# Substitutions in a minibinder against ribonuclease VapC

The target was ribonuclease VapC from Pseudomonadota.

Target sequence: MRWLLDTCTLSETICPQPHPGVVDWLRRHGDDAAVAAASFGEIRYGIACLPPSAKRNQLQAWANALAQQFDGRILDTDEVVWQQFGELKASLRAMGRMQDALDIVIAATALRHGLALVTRNTRHFEDTGIRLVNPWADAPGA

Starting binder sequence: GPKDFLESLAENFYREFLEIVKENPSLMDEALAIHKVFLIGYGVYSPEKASKVIKEHKKEMEEAIQ

Co-folded model of the target and the binder:
């Protein structure tokens, strides 16, 4: 495993018209990617907030399919992740960067396992020592 | 060749939809339409191959609810 997908990158897999850069990236690298358990928590929360509907059933099927797809590659938090979270949060505060706690947990999970973080928002974590990839930023012919 | 990540995800989608249709057969056409949009939009299959795969899935779903 070389990559950790953030929740936004993972959620692109349900878009009816996904970004072509993300599609290409997932085709090339998706089998070598992990996901933080916190991202499934965010996804399950978003679905649980919806009223009962055919769309909610579709999203539940999607979340179940993703959990199967990433079986054995869903990374839990441990005490080391929480140490990394505290240090990363302090570094971000010193840089004047306020981030949601779950975004910091996901980034700390990437640090814990030596993974590159795959995110749309690379600027949030610049200069933190995290390797960053933005599949939305790939330019054609670059 | 071997299934890529998106092809494998598409198969997991289908299996989850099949379980929903077994419990509520009236959802079959909507489930197949959503799945077809996924197959084409993510470039898993060409539109022609996606139509063939959807026909095969419909047959399997119909057998599962009989």
């Amino acid at each position: 495993m070389r990559w950790l997908l953030d929740t936004c990158t993972l959620s692109e897999t349900i878009c009816p018209q996904p970004h072509p850069g993300v599609v290409d990236w997932l085709r090339r690298h998706g089998d070598d990617a992990a996901v933080a358990a916190a991202s499934f928590g965010e996804i399950r929360y978003g679905i649980a907030c919806l009223p009962p509907s055919a769309k909610r059933n579709q999203l539940q099927a999607w979340a179940n399919a993703l959990a199967q797809q990433f079986d054995g590659r869903i990374l839990d938090t441990d005490e080391v992740v929480w140490q990394q979270f505290g240090e990363l949060k302090a570094s971000l505060r010193a840089m004047g960067r306020m981030q949601d706690a779950l975004d910091i947990v996901i980034a700390a999970t990437a640090l814990r396992h030596g993974l590159a973080l795959v995110t749309r928002n690379t600027r949030h974590f610049e200069d933190t020592g995290i390797r960053l990839v933005n599949p939305w930023a790939d330019a054609p012919g670059a | 060749g071997p299934k890529d990540f998106l092809e494998s995800l598409a198969e997991n989608f289908y299996r989850e939809f099949l379980e929903i249709v077994k419990e509520n057969p009236s959802l079959m056409d909507e489930a197949l339409a959503i799945h077809k949009v996924f197959l084409i939009g993510y470039g898993v299959y060409s539109p022609e191959k996606a139509s063939k795969v959807i026909k095969e899935h419909k047959k399997e779903m119909e057998e599962a609810i009989q």

All structures and binding outcomes here were predicted from modeled complexes, and none was measured.

## 1. E30P

Glu30, in the binder's second helix, only grazed target Ala54. With E30P introduced, the predicted affinity fell sharply, and the starting design remained the parent. The variant could not be placed reliably on the target. Proline lacks the backbone NH that a helix uses for hydrogen bonding, so a distorted helix was a likelier cause than the loss of so slight a contact.

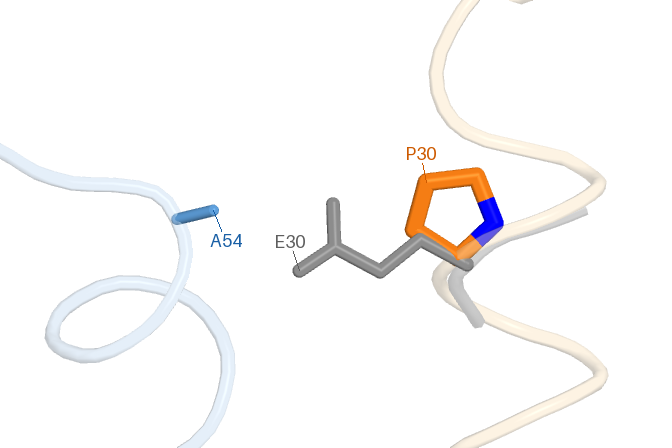
E30P overlaid on the parent's pose, with the old side chain in gray, the new one in orange and target Ala54 in blue. These views use one predicted model apiece and draw its polar contacts as dashes; some don't hold up in repeat predictions, and the text doesn't count them.

## 2. F5H+F17M

Both substitutions lay in the binder's first helix, where Phe5 rested against target Leu26, Gly30, Asp31, Gln69 and Phe70, and Phe17 against target Gln58 and Ala61. On this prediction, F5H+F17M would make binding much weaker, and the pair was dropped. No dependable binding arrangement emerged. The smaller, more polar histidine may have suited its partly hydrophobic site poorly, but neither substitution was tested alone.

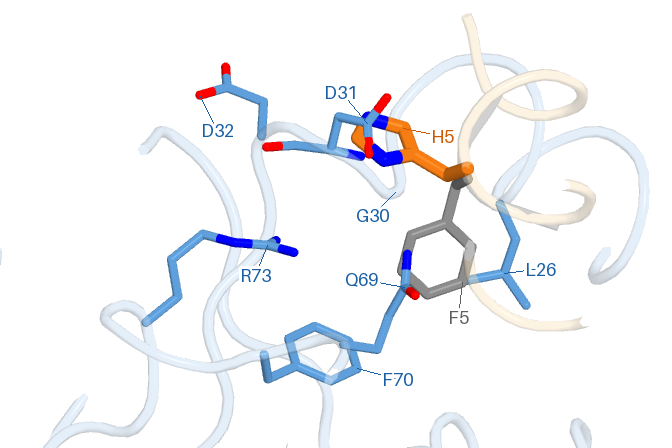
F5H overlaid on the parent's pose, near target Leu26, Gly30, Asp31, Gln69 and Phe70.

## 3. Y42N

Tyr42, at the end of the binder's second helix, lay against target Thr13, Pro18 and Val23. It hydrogen-bonded to the backbone of target Glu12 and Thr13, and through its own backbone to target Arg27. Versus the parent, Y42N was predicted to bind far better, and it became the new parent.

Of those interactions, Asn42 kept only the bond to the target's Thr13 backbone, while binder Phe38 gained contact with Thr13. A compact polar side chain may have satisfied that backbone while letting the helix settle better, though the contacts alone did not explain so large a gain.

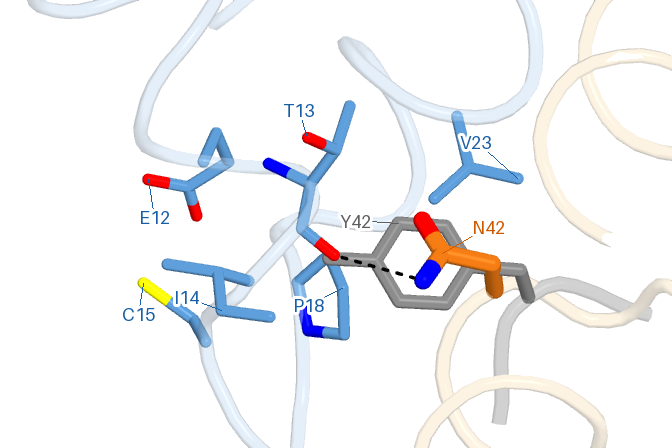
Y42N beside target Glu12, Thr13, Pro18 and Val23.

## 4. F17L

In the starting design, Phe17 of the binder's first helix had touched target Gln58 and Ala61. The binder with F17L was predicted to outbind the parent, and the substitution was carried forward with Y42N. Leu17 kept both partners, while binder Ile20 reached target Ala61 and binder Leu27 reached target Ala54. Leucine is hydrophobic but less bulky than phenylalanine, which probably let its neighbors approach this target helix.

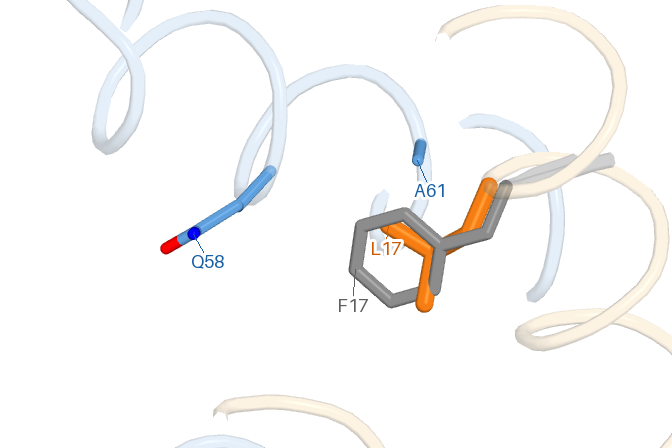
F17L beside target Gln58 and Ala61.

## 5. E16D

Glu16, in the binder's first helix, lay along target Ala61, Asn64 and Ala65 and hydrogen-bonded to Asn64. Versus the parent, the E16D variant was predicted to be much the weaker binder and was set aside. Its position on the target was uncertain. Aspartate keeps the charge but is one methylene shorter, which suggested that length was needed to cover the alanines and reach the asparagine. Its lower helix propensity may also have contributed.

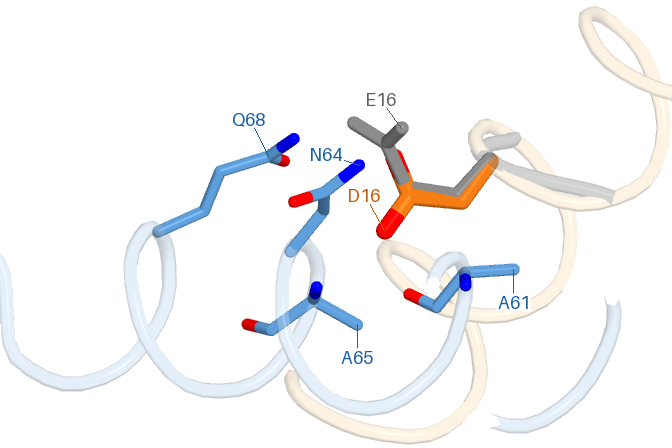
E16D overlaid on the parent's pose, near target Ala61, Asn64, Ala65 and Gln68.

## 6. E30N+G41D

In the parent's second helix, Glu30 touched target Ala54 and made a backbone hydrogen bond to target Gln58. Binder Gly41 brushed target Pro16, Pro18 and Val23. With E30N+G41D introduced, the computed affinity fell, and the parent was kept.

Asn30 only skimmed its target partners. Asp41 bonded to the backbone of target Gln17 and leaned on Pro18, and binder Asn42 gained packing against target Thr13. However, binder Leu6, Ile20 and Val37 lost contact with target Leu26, Ala61 and Pro16, respectively. A side chain at position 41 may have shifted the binder at the cost of hydrophobic packing, but the two substitutions could not be judged separately.

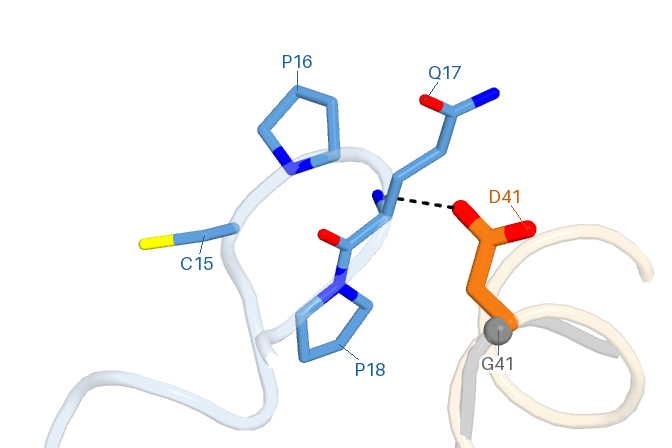
G41D beside target Cys15, Pro16, Gln17 and Pro18.

## 7. F5N

Binder Phe5 sat among target Leu26, Gly30, Asp31, Gln69 and Phe70, with a backbone hydrogen bond to Gln69. On this prediction, F5N would make binding far weaker, so it was not retained. The modeling gave no trustworthy complex. A small polar amide probably could not replace the broad nonpolar surface that the ring offered the target's leucine and phenylalanine.

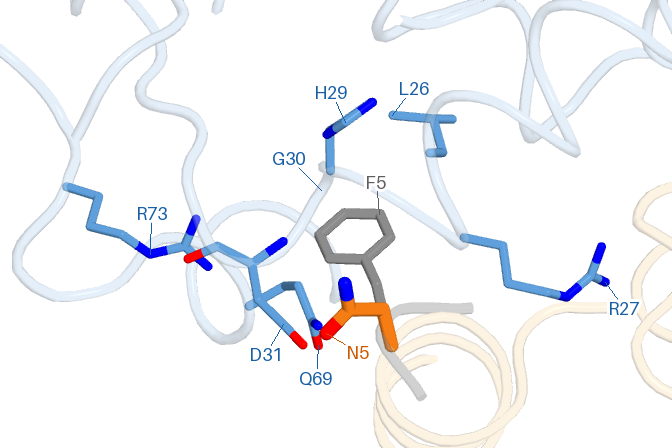
F5N overlaid on the parent's pose, near target Leu26, Gly30, Asp31 and Gln69.

## 8. I34Y

Ile34, midway along the binder's second helix, contacted target Gln58. Versus the parent, I34Y was predicted to bind about equally well, and the parent stayed unchanged. Tyr34 kept that contact and also reached target Ile14. The site apparently had room for an aromatic ring, although the added contact brought no clear benefit.

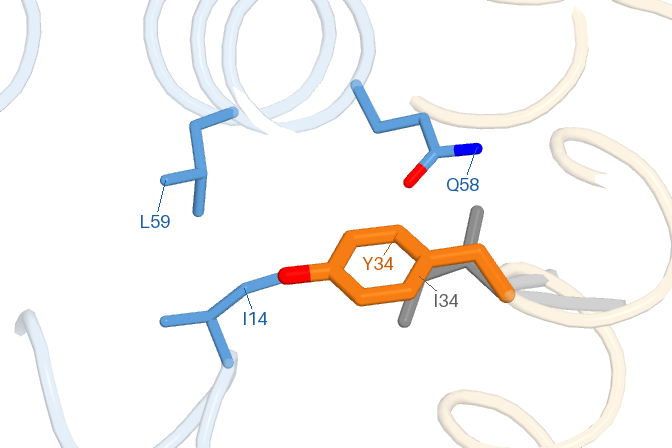
I34Y beside target Ile14, Gln58 and Leu59.

## 9. F13L

Phe13, in the middle of the binder's first helix, met a hydrophobic patch formed by target Ile14, Ala61 and Trp62. The binder with F13L underperformed the parent in predicted binding and was dropped. Leu13 still touched target Ala61 and Trp62 but no longer Ile14, and binder Ile20 came away from target Ala61. Hydrophobicity alone seemed insufficient here, probably because spanning the patch took the reach of the ring.

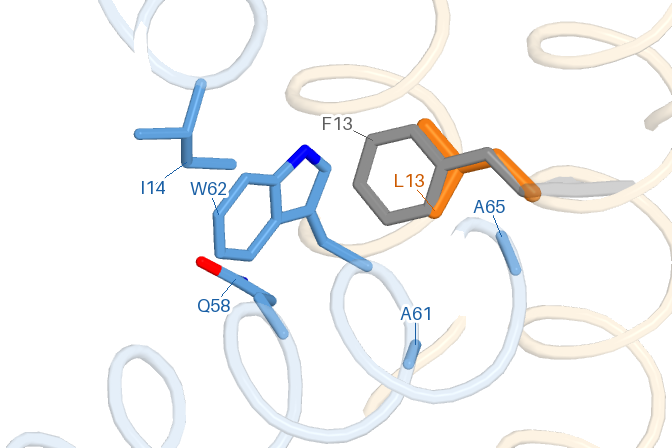
F13L beside target Ile14, Ala61 and Trp62.

## 10. A31L

Ala31, in the binder's second helix, made only marginal contact with target Gln58. Versus the parent, the A31L variant was predicted to be about as good a binder, and the parent was retained. Leu31 lay against target Ala54 and Gln58. Binder Phe13 also gained contact with target Gln58, but binder Leu17 lost its packing there and binder Glu30 its backbone hydrogen bond. The gains and losses around this glutamine may have canceled out.

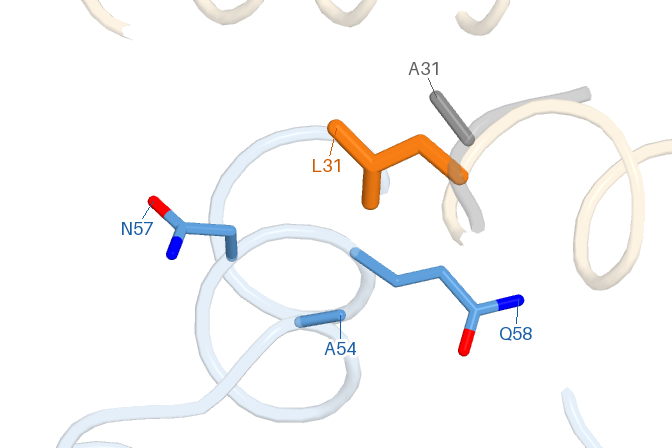
A31L beside target Ala54, Asn57 and Gln58.

## 11. F38V

Phe38, in the binder's second helix, rested on target Thr13. With F38V introduced, the predicted affinity held roughly steady, and the substitution was not carried forward. Val38 scarcely reached target Thr13 and Ile14. Since removing the ring cost so little, its packing was probably not a major support of the interface.

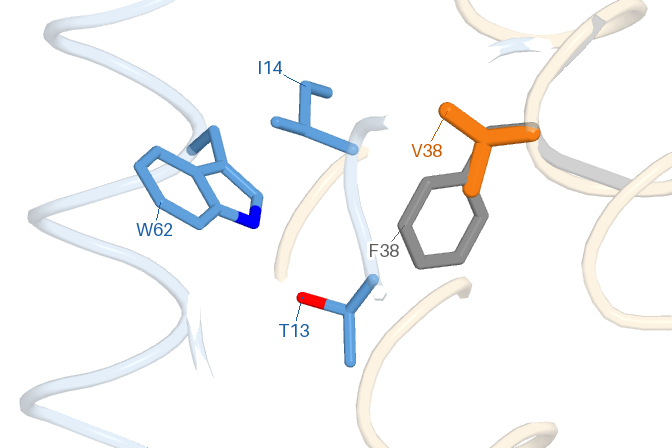
F38V beside target Thr13, Ile14 and Trp62.

## 12. F5I+L27S

Binder Phe5 occupied its site beside target Leu26 and Phe70, while Leu27, in the binder's second helix, touched target Ala54 and Asn57. On this prediction, F5I+L27S would weaken binding greatly, and the pair was discarded. The binder had no well-defined placement. Branched isoleucine may have fitted poorly where a flat ring had been, and serine offered little nonpolar surface. The result agreed with the other Phe5 replacements, but either substitution could have been responsible.

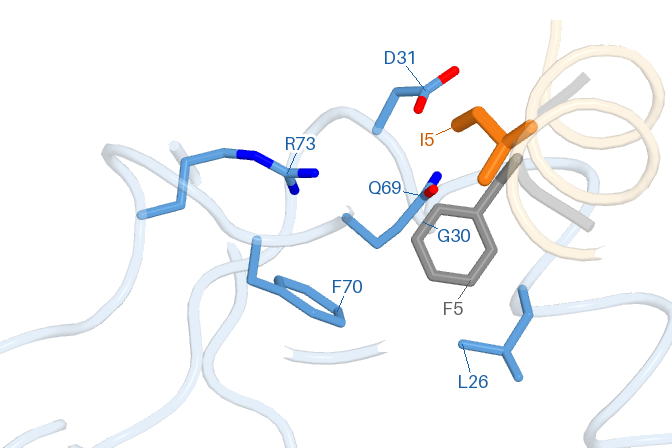
F5I overlaid on the parent's pose, near target Leu26, Gly30, Gln69 and Phe70.

## 13. A31L+I34Y

Ala31 and Ile34 lay about a turn apart in the binder's second helix, the first grazing target Gln58 and the second resting against it. Versus the parent, A31L+I34Y was predicted to bind better, and this variant became the parent.

Leu31 now contacted target Asn57 and Gln58. Tyr34 covered target Ala54, Lys55 and Gln58, without the Ile14 contact it had made as a single substitution. As with A31L alone, target Gln58 gained binder Phe13 as a partner and lost its interactions with binder Leu17 and Glu30. Each substitution had been neutral alone, so the gain belonged to the pair. The leucine may have steered the ring toward a more useful position along the target helix.

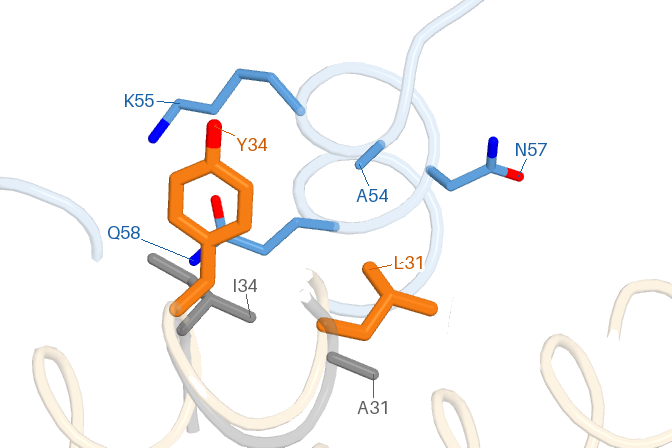
A31L+I34Y beside target Ala54, Lys55, Asn57 and Gln58.

## 14. L9N

Leu9, in the binder's first helix, nestled among target Thr13, Ala65, Leu66 and Gln69, with a backbone hydrogen bond to Gln69. The binder with L9N fell far short of the parent in predicted binding and was not kept. Asn9 made no consistent contact with the target. Binder Leu6, Ile20 and Leu27 also lost contact with target Val23, Ala61 and Asn57, respectively. Such widespread losses suggested that Leu9 was a hydrophobic anchor that helped seat the whole binder.

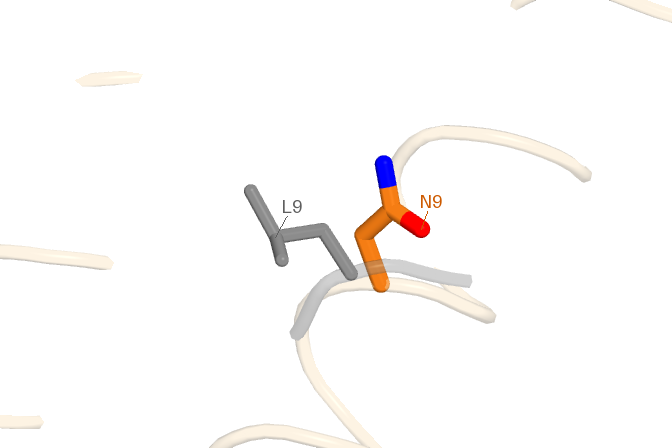
L9N with the parent overlaid on the variant's pose and no target residue near enough to be drawn.

## 15. L18F+I20V

In the binder's first helix, Leu18 had no persistent target contact, and Ile20 touched target Asn57 and Ala61. Versus the parent, the L18F+I20V variant was modeled as a roughly equal binder, and the parent stood. Phe18 likewise did not engage the target, and Val20 kept only target Asn57. Binder Leu31 gained target Ala54, while binder Glu16 lost its hydrogen bond to target Asn64. These shifts may have offset each other, and that hydrogen bond appeared dispensable in this setting.

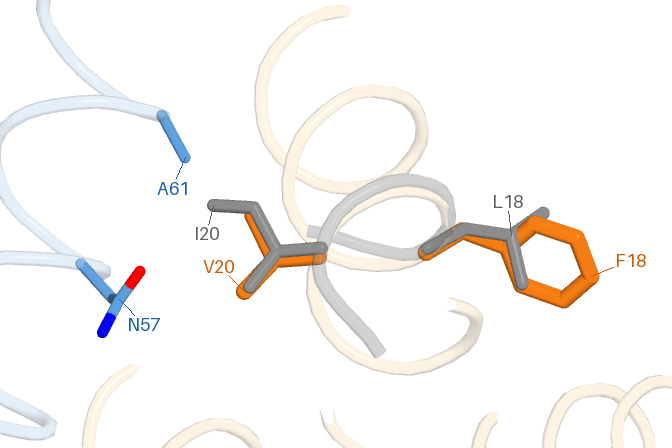
L18F+I20V shown with target Asn57 and Ala61.

## 16. F13V+I20L

In the parent's first helix, Phe13 contacted target Ile14, Gln58, Ala61 and Trp62, and Ile20 contacted target Asn57 and Ala61. With F13V+I20L introduced, the predicted affinity fell, and the pair was dropped. Val13 touched only target Ala65, which binder Glu16 no longer covered, and Leu20 kept only target Asn57. Valine was probably too short for the hydrophobic patch, in line with F13L, although a contribution from I20L could not be excluded.

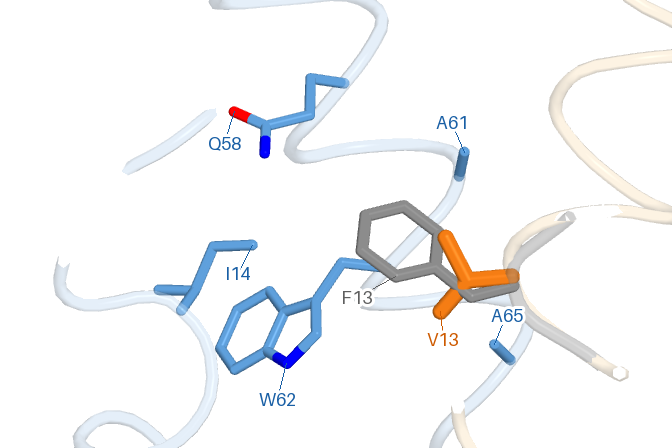
F13V beside target Ile14, Gln58, Ala61, Trp62 and Ala65.

## What the predictions favored for VapC

The best design was variant 13, which carried F17L+A31L+I34Y+Y42N and was predicted to bind far better than the starting design.

Final binder sequence: GPKDFLESLAENFYRELLEIVKENPSLMDELLAYHKVFLIGNGVYSPEKASKVIKEHKKEMEEAIQ

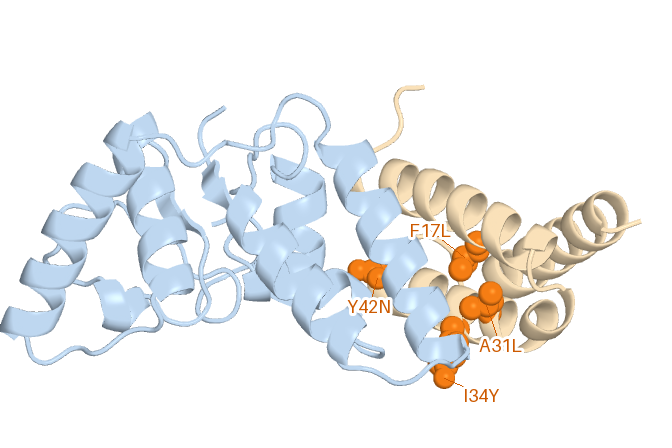
The final complex, with the target in pale blue, the binder in pale orange and the side chains of F17L+A31L+I34Y+Y42N as orange spheres.

The predictions favored a row of hydrophobic anchors on the binder's first helix: Phe5 against target Leu26 and Phe70, Leu9 against target Ala65 and Leu66, and Phe13 across target Ile14, Ala61 and Trp62. Further along the binder, they preferred the longer glutamate to aspartate at position 16, beside target Asn64 and Gln68, and leucine to phenylalanine at position 17.

On the binder's second helix, they favored Leu31 and Tyr34 together around target Gln58, and a compact Asn42 bonded to the backbone of target Thr13. Binder position 38 tolerated valine, and positions 18 and 20 tolerated L18F+I20V.

The predictions argued against small polar residues at binder positions 5 and 9, shorter side chains at 13 and 16, proline at 30, and the E30N+G41D pair. They rewarded fit more than sheer contact, since smaller side chains helped at positions 17 and 42, while larger ones at 31 and 34 helped only in combination.